The binder covers a patch of a type II toxin-antitoxin system VapC family toxin from Lichenihabitans, where two helices each end in a short loop beside a strand. The surface is rich in acidic side chains, with a few hydrophobic residues and exposed backbone between them.

Target sequence: MKAVLIDTHALAWGLYASRRLSNVARTTIGEAENVFVSPASLYEMAHKVRLGKWPEMAPFLPNLIDELVEQGIEMVQLDAKICVLAGSMAWPHRDPFDRLLATTALSHAVPIVSADSIFDGIVSRIW

Starting binder, 90 residues: MSLEALRRERPSREELREVARELREKAREYVGEAVASAVDEEEVETPEDLLEATERLGDALVEAYRRGANLSPEAFRLARRIARVRKALR

Predicted complex (target, then binder):
Amino acid sequence: MKAVLIDTHALAWGLYASRRLSNVARTTIGEAENVFVSPASLYEMAHKVRLGKWPEMAPFLPNLIDELVEQGIEMVQLDAKICVLAGSMAWPHRDPFDRLLATTALSHAVPIVSADSIFDGIVSRIW
Amino acid sequence: MSLEALRRERPSREELREVARELREKAREYVGEAVASAVDEEEVETPEDLLEATERLGDALVEAYRRGANLSPEAFRLARRIARVRKALR
């Protein structure tokens, strides 16, 4: 697999070595030449930790960016065009983070590594 | 280049140095000499030496990013390569 976008939970589960990350996802991420993450996922993580909804991620936030750089996980841009398209896309799913991720994956022509089947039919999904 | 040589029981010194040289050359090309200088392939004798060199190179990339370097896609692919070399040595 040459390039993939990883979703918020897949990134988190990789960072804290959770068994929830499937073997296929783990292998795909480890072997990919390019691994992308969206700033939207980083915001989502930080936001949920602040609200007390994701305590497992809290210890990783202080060094998150450094760890992403060290692992070669590329933090791709959320440019204005991607944001407008995500907000406008004819997809009934309402979650703004998922819409930004789907649009980002489509823009880079890569599959998304995600446990969430909501992406099926919108972008190629690996799990 | 294949990483299979690094997973063998006893990779040769030459194999280890070839990987170190590749990483240094890519670091020079994609990031710059300051980062590339974290690796000296002449100091690599054992898998542990190469592992330590990958750690220094990774630290140098993070420092460059912290200092405001705009890392190119090629630099992120180098960081991916470094991480894969490290995994192959375990």
């Amino acid at each position: 697999m040459k390039a993939v976008l990883i979703d918020t939970h897949a990134l988190a589960w990789g960072l804290y070595a959770s068994r929830r990350l499937s073997n296929v996802a783990r292998t795909t991420i480890g072997e990919a030449e390019n691994v992308f993450v969206s700033p939207a996922s980083l915001y989502e993580m930080a936001h949920k930790v602040r609200l007390g909804k994701w305590p497992e991620m809290a210890p990783f936030l202080p060094n998150l960016i450094d760890e992403l750089v060290e692992q070669g996980i590329e933090m791709v841009q959320l440019d204005a065009k991607i944001c407008v398209l995500a907000g406008s896309m004819a997809w009934p799913h309402r979650d703004p983070f998922d819409r930004l991720l789907a649009t980002t994956a489509l823009s880079h022509a890569v599959p998304i590594v995600s446990a969430d089947s909501i992406f099926d039919g919108i972008v190629s999904r690996i799990w | 280049m294949s990483l299979e040589a690094l997973r063998r029981e006893r990779p040769s010194r030459e194999e280890l140095r070839e990987v170190a040289r590749e990483l240094r050359e890519k670091a020079r090309e994609y990031v710059g000499e300051a980062v590339a200088s974290a690796v000296d392939e002449e100091e690599v004798e054992t898998p542990e030496d190469l592992l330590e060199a990958t750690e220094r190179l990774g630290d140098a990339l993070v420092e460059a990013y912290r200092r405001g370097a705009n890392l190119s896609p090629e630099a992120f692919r180098l960081a991916r390569r470094i991480a894969r070399v490290r995994k192959a040595l375990r």

The binder approaches with its fourth and fifth helices. On the fourth, V62 and Y65 flank target V69, and R66 pairs with target D66. On the fifth, F76 lies across target V69 and G72 to M75, R77 rests against target E33 and N34, and R80 reaches the backbone at the ends of both target helices.

All structures and outcomes here come from computation, not from measured affinities. Each candidate is made from, and compared with, the best design so far, called the template.

## Candidate 1: E4A, V62A, Y65W

This variant is predicted to engage the target less strongly than the template does. Binder V62 and Y65 originally pack around target V69, but the candidate docks differently, with W65 against target R26 and T27 and A62 grazing target E31. Position 4 makes no steady contact either way. Shrinking one side chain while enlarging its neighbour may spoil the fit, though neither change is isolated.

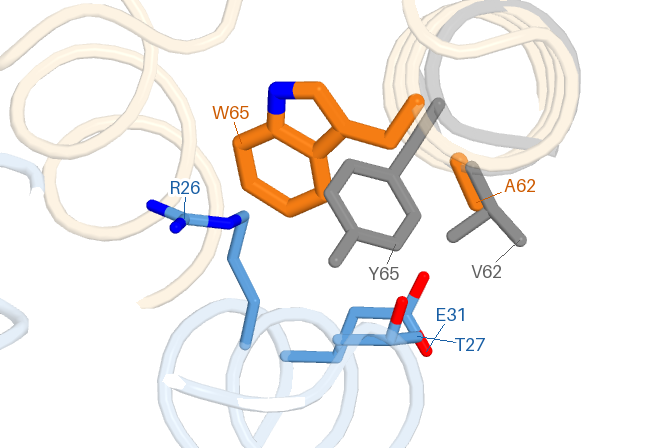
Y65W and V62A near target R26, T27 and E31, with the old binder laid onto the new pose; old side chains are gray, new ones orange and target residues blue. Here and below, any dashes link polar atoms that lie close in one sampled model; some don't hold up in repeat predictions, and the text doesn't count them.

## Candidate 2: P73S

For binding to the target, P73S is predicted to be beneficial. Proline, in the binder's fifth helix, only brushes target E74, whereas serine hydrogen-bonds to it. Binder R84 also gains hydrogen bonds to the backbone of target E31 and A32. A small hydroxyl-bearing side chain plausibly suits this acidic neighbour, and the candidate becomes the template.

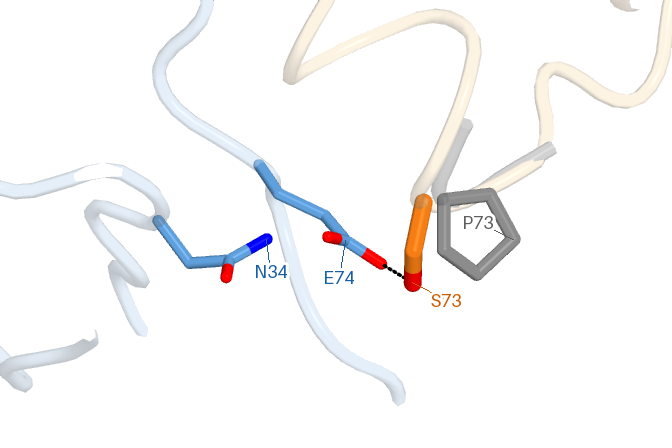
P73S beside target N34 and E74.

## Candidate 3: R80K

Engineered into the template, R80K is predicted to loosen binding greatly, leaving no reliable docked arrangement. Binder R80 hydrogen-bonds to the backbone of target I29, G30, A32 and Q71 and packs against V35 and G72. Helix ends expose carbonyl oxygens that welcome a cationic donor. Lysine keeps the charge but lacks the broad guanidinium group, which this template seems to need.

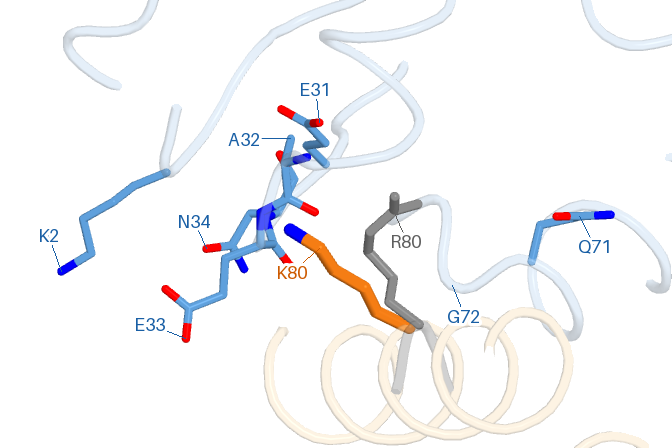
R80K laid onto the template's pose, near target E31, A32, Q71 and G72.

## Candidate 4: A5I, R66H, R80K

The triple variant is predicted to engage the target far less strongly than the template does, and its placement is uncertain. Binder A5 has no steady contact, while R66H removes the arginine paired with target D66. R80K alone already produces such a loss, so little can be said about the other replacements.

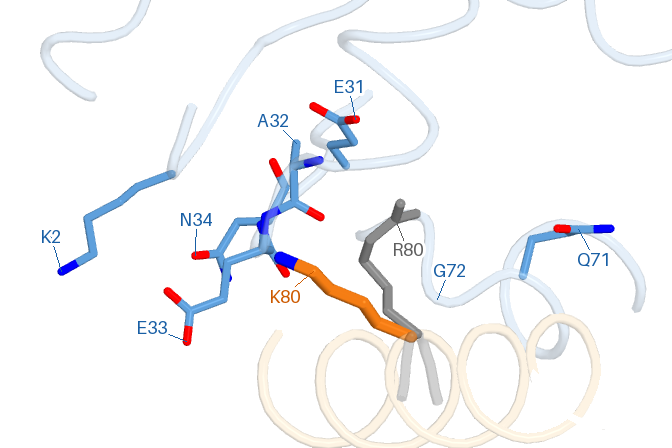
R80K laid onto the template's pose, near target A32, E33, N34 and Q71.

## Candidate 5: R80H

For predicted binding, R80H is strongly detrimental, and no dependable pose emerges. Histidine is shorter than arginine and mostly uncharged at neutral pH, so it probably serves the target backbone around I29, G30 and A32 poorly.

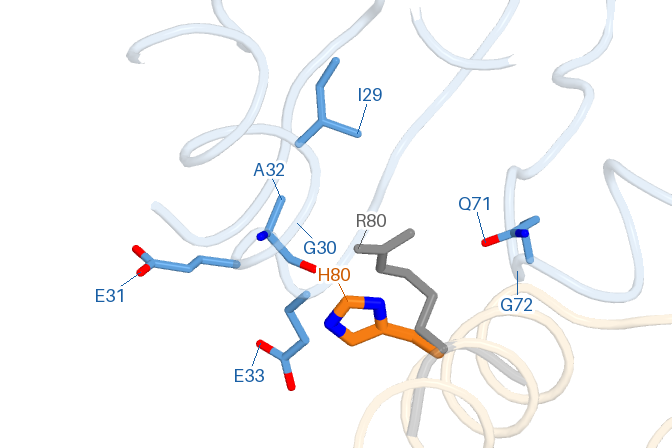
R80H laid onto the template's pose, near target I29, G30, A32 and Q71.

## Candidate 6: R80N

Introduced into the template, R80N greatly loosens modelled binding, and the binder finds no convincing position. Asparagine can donate hydrogen bonds, but it is short and neutral. Polarity alone appears insufficient to replace arginine at the target's helix ends.

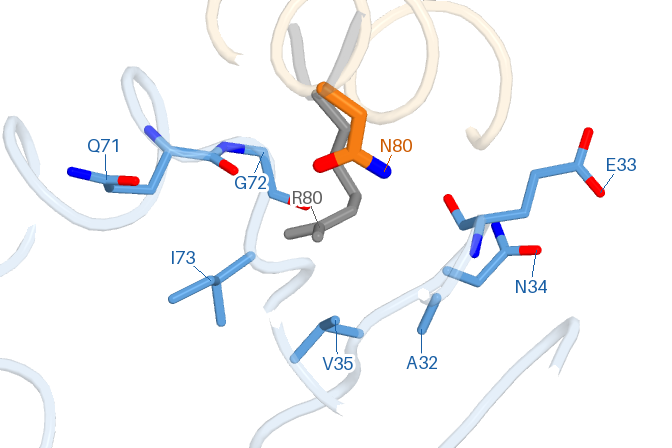
R80N laid onto the template's pose, near target A32, V35, Q71 and G72.

## Candidate 7: R66H, R80L, A83S

This variant is expected to engage the target much less strongly than the template does, with no trustworthy pose. Leucine at binder position 80 cannot hydrogen-bond through its side chain, and the arginine facing target D66 is gone too. Binder A83 has no steady contact to lose. The change at 80 is a likely contributor, but is not isolated.

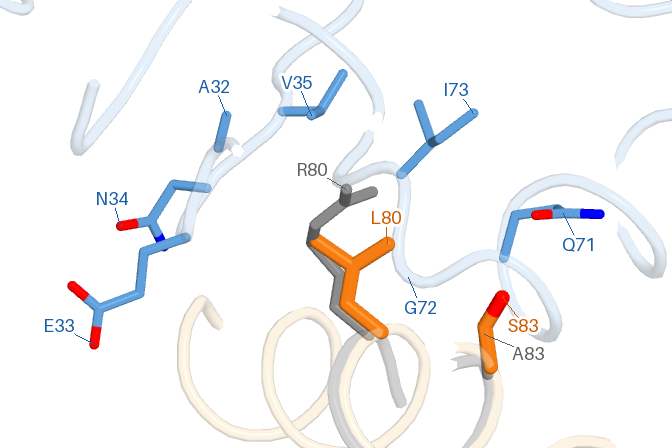
R80L and A83S laid onto the template's pose, near target A32, V35 and Q71.

## Candidate 8: R77A, R80Q, R84L

Together these replacements are predicted to be very detrimental to binding, leaving the docking unresolved. The binder's fifth helix loses the packing of R77 on target E33 and N34, and the arginines at 80 and 84 that bond to target backbone. Removing so much positive charge opposite an acidic loop may explain the result.

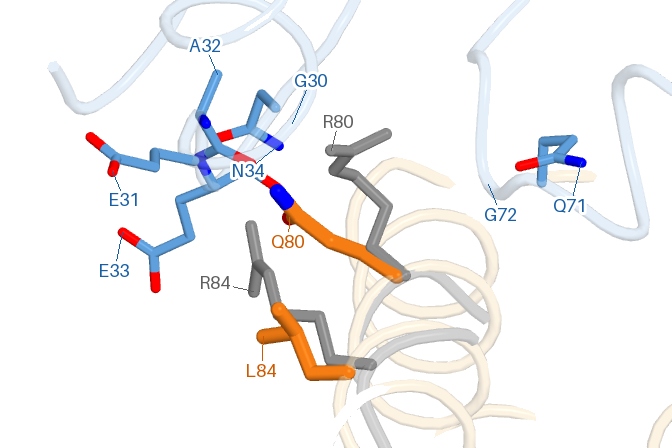
R80Q and R84L laid onto the template's pose, near target G30, E31, A32 and Q71.

## Candidate 9: R80A

Built into the template, R80A is predicted to loosen binding sharply, and no credible complex forms. Alanine strips away the charge, the side-chain donors and the long stem that packs on target V35 and G72. This is strong evidence that binder position 80 anchors the modelled interface.

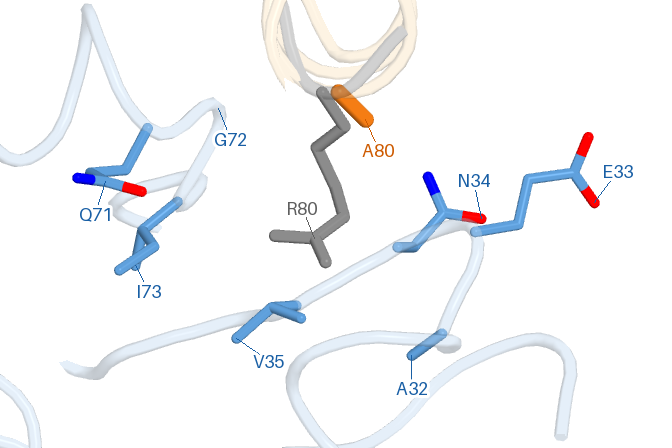
R80A laid onto the template's pose, near target A32, V35, Q71 and G72.

## Candidate 10: Y65F, F76Y, R86D

The variant is predicted to engage the target far more weakly than the template does, without a settled pose. A hydroxyl disappears from binder position 65, beside target I65, V69 and M75, and appears at 76, over the target's G72 loop. Binder R86, which forms a salt bridge with target E70 in the template, becomes an acid that could repel it. Any of these may contribute.

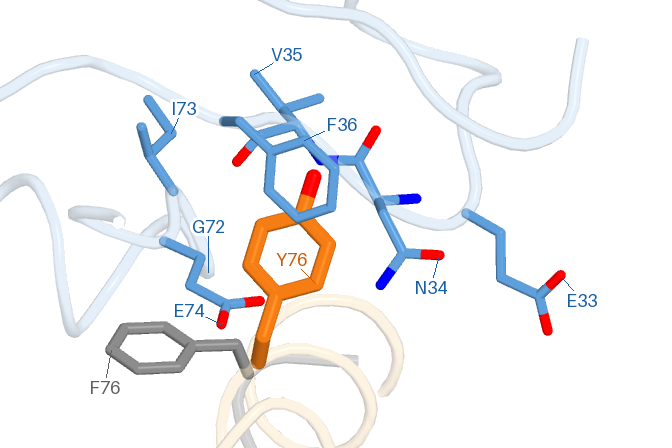
F76Y laid onto the template's pose, near target G72, I73 and E74.

## Candidate 11: Y65L, S73P, V85A

For binding, this combination is computed to be highly detrimental, and the pose is unreliable. Leucine replaces the binder's ring against target I65, V69 and M75, while proline gives up the hydrogen bond to target E74. Binder V85 has no steady contact. Because the starting design docks with P73, that reversion is unlikely to be the whole explanation.

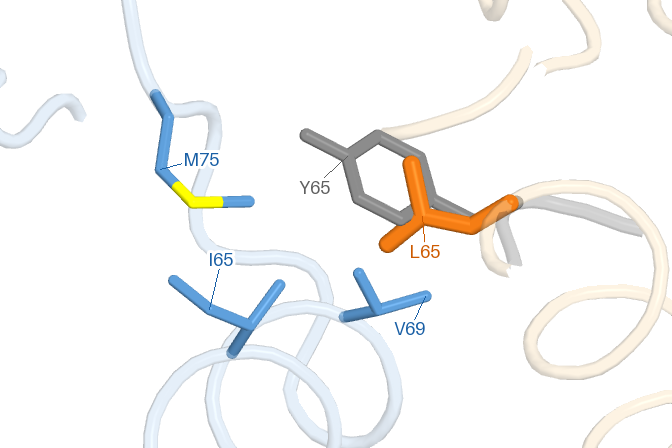
Y65L with target I65, V69 and M75.

## Candidate 12: L61M, F76V, R77H

Placed in the template, these replacements greatly loosen predicted binding and leave the orientation in doubt. Binder L61 only skims target V69, but F76 covers the target's G72 to M75 stretch and R77 lies against E33 and N34. Shorter side chains at 76 and 77 may leave both areas poorly covered.

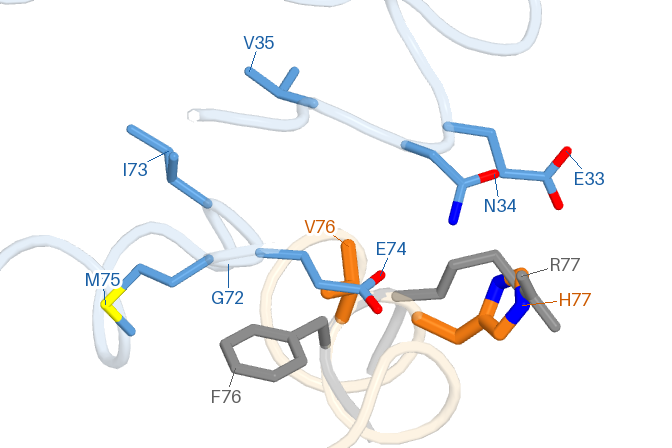
F76V and R77H laid onto the template's pose, near target E33, N34, G72 and E74.

## Candidate 13: Y65F

The Y65F variant is predicted to engage the target far less strongly than the template does, with no secure placement. Only a hydroxyl is removed, and binder Y65 shows packing on target I65, V69 and M75 but no hydrogen bond to the target. The contacts therefore do not explain the size of the loss. This replacement could by itself account for candidate 10.

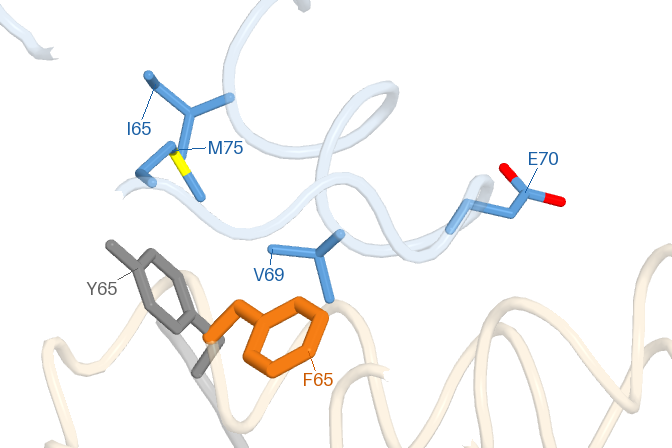
Y65F laid onto the template's pose, near target I65, V69, E70 and M75.

## Candidate 14: Y65V, R66K, R77S

For modelled binding, this set is severely detrimental, and no clear pose results. Valine offers the target's hydrophobic patch much less surface than tyrosine, and serine has less reach toward target E33 and N34. Lysine could in principle still pair with target D66, but its own effect cannot be separated.

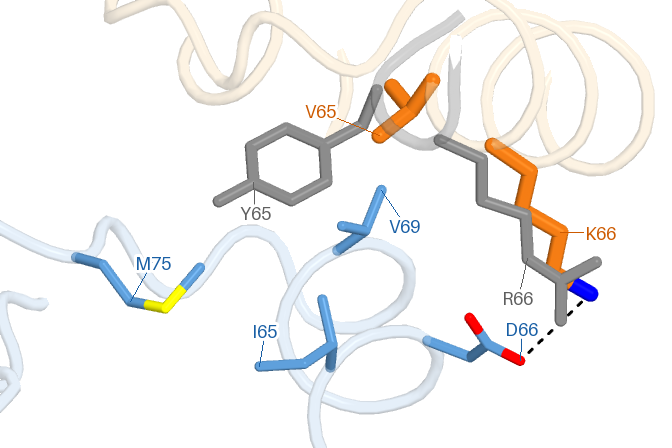
Y65V and R66K with target I65, D66, V69 and M75.

## Candidate 15: F76M

Engineered into the template, F76M is predicted to roughly preserve binding. Methionine still packs on target G72 and E74, though no longer on V69, I73 or M75. Binder R80 gains packing on target E33, and A83 on Q71. Meanwhile binder Y65 loses target M75, R77 loses E33, and R84 loses its bond to A32. An aromatic ring seems dispensable when a long, nonpolar chain takes its place. With no clear gain, the template keeps F76.

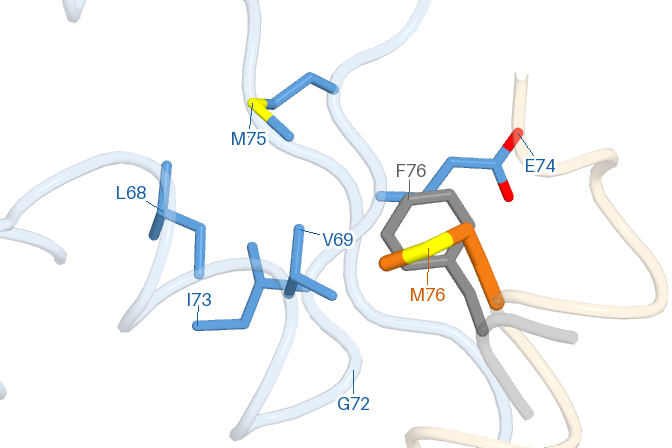
F76M with target V69, G72, I73, E74 and M75.

## Candidate 16: T54S, L61F, R80K

This variant is predicted to engage the target more strongly than the template does. Binder K80 keeps the hydrogen bonds to the backbone of target I29, G30 and A32 and the packing on V35 and G72, but not the bond to Q71. Binder R77 now hydrogen-bonds to target N34, R86 bonds to the backbone of E70, and A83 packs on Q71. Binder R84 loses its backbone bonds, and F76 loses target M75.

Lysine at 80 is thus workable in this setting, in contrast to candidate 3. T54S, L61F or both must make the difference, yet position 54 has no steady contact and F61, like leucine, hardly reaches target V69. A subtle shift of the binder's helices is possible, but the contacts do not establish a cause. All three replacements enter the template.

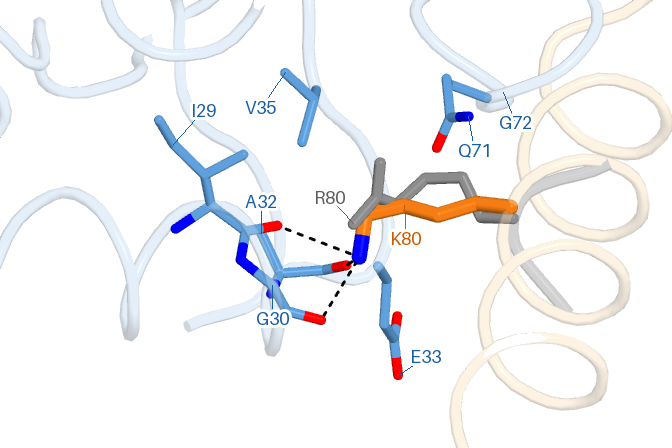
R80K with target I29, G30, A32, V35, Q71 and G72.

## Candidate 17: V62R, A83F, R86K

For binding to the target, these replacements are predicted to be beneficial, and all are carried forward. Binder R62 gives up valine's packing on target D66, keeps that on V69 and E70, and adds a salt bridge to E70. Binder F83 extends alanine's contact with target Q71 to E70, and K86 retains the salt bridge to E70 while losing the backbone bond.

Elsewhere, binder F61 settles onto target V69, the S73 backbone bonds to N34, and D59 no longer sits close to the like-charged E70. Binder F76 loses target V69, and K80 loses G72. Better charge matching and packing around target E70 plausibly drive the gain, though no single replacement can be credited.

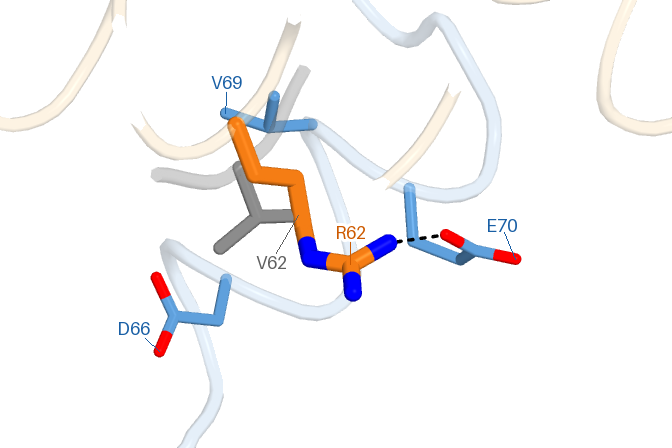
V62R with target D66, V69 and E70.

## Candidate 18: R66Y, F76N, F83L

Introduced into the template, this trio is predicted to loosen binding greatly, with no well-defined complex. The binder loses its salt bridge to target D66, places a small polar group where F76 covers G72 to E74, and trims the ring lying on E70 and Q71. Their separate costs are unknown.

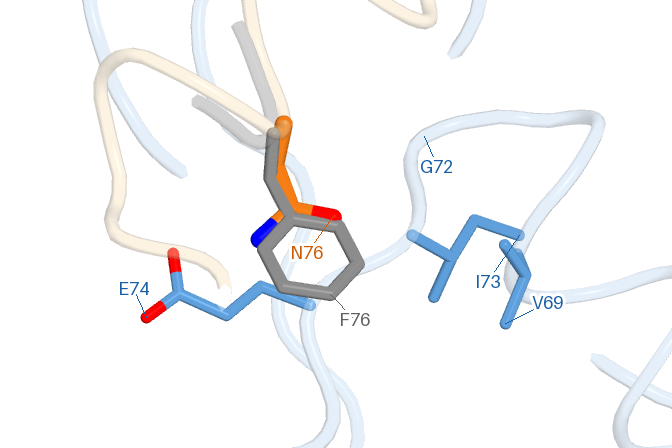
F76N laid onto the template's pose, near target V69, G72, I73 and E74.

## What the target favors

Candidate 17 is the best design overall. It carries T54S, L61F, V62R, P73S, R80K, A83F and R86K, has a confidently modelled interface, and is predicted to bind far better than the start.

Final binder: MSLEALRRERPSREELREVARELREKAREYVGEAVASAVDEEEVETPEDLLEASERLGDAFREAYRRGANLSSEAFRLAKRIFRVKKALR

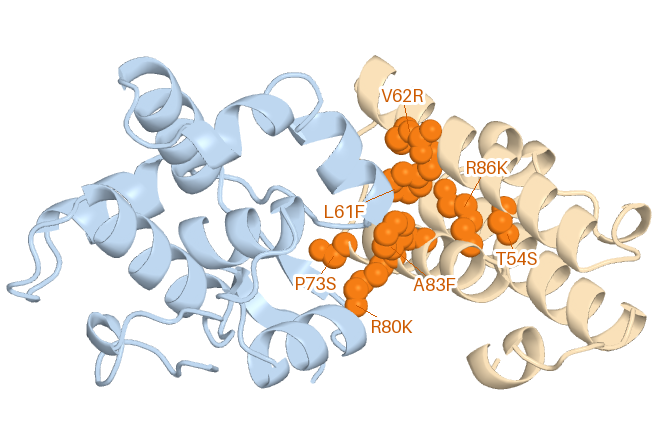
The final complex, with the target pale blue, the binder pale orange and side chains that differ from the start shown as orange spheres.

The predictions favor a long, cationic hydrogen-bond donor at binder position 80, directed at the backbone of target I29, G30 and A32. Arginine serves, while lysine does so only in designs that also carry S54 and F61. They favor tyrosine at 65 against target I65, V69 and M75, a large nonpolar side chain such as phenylalanine or methionine at 76 over the G72 loop, and serine at 73 beside target E74.

With less direct support, they favor basic binder residues facing the target's acids: R62 and K86 at E70, R66 at D66, and R77 at E33 and neighbouring N34. Binder F61 and F83 add packing on target V69 and on E70 and Q71, respectively. The predictions argue against short or neutral side chains at binder position 80, against even the conservative Y65F, and, more tentatively, against small residues at 76 or an acid facing target E70.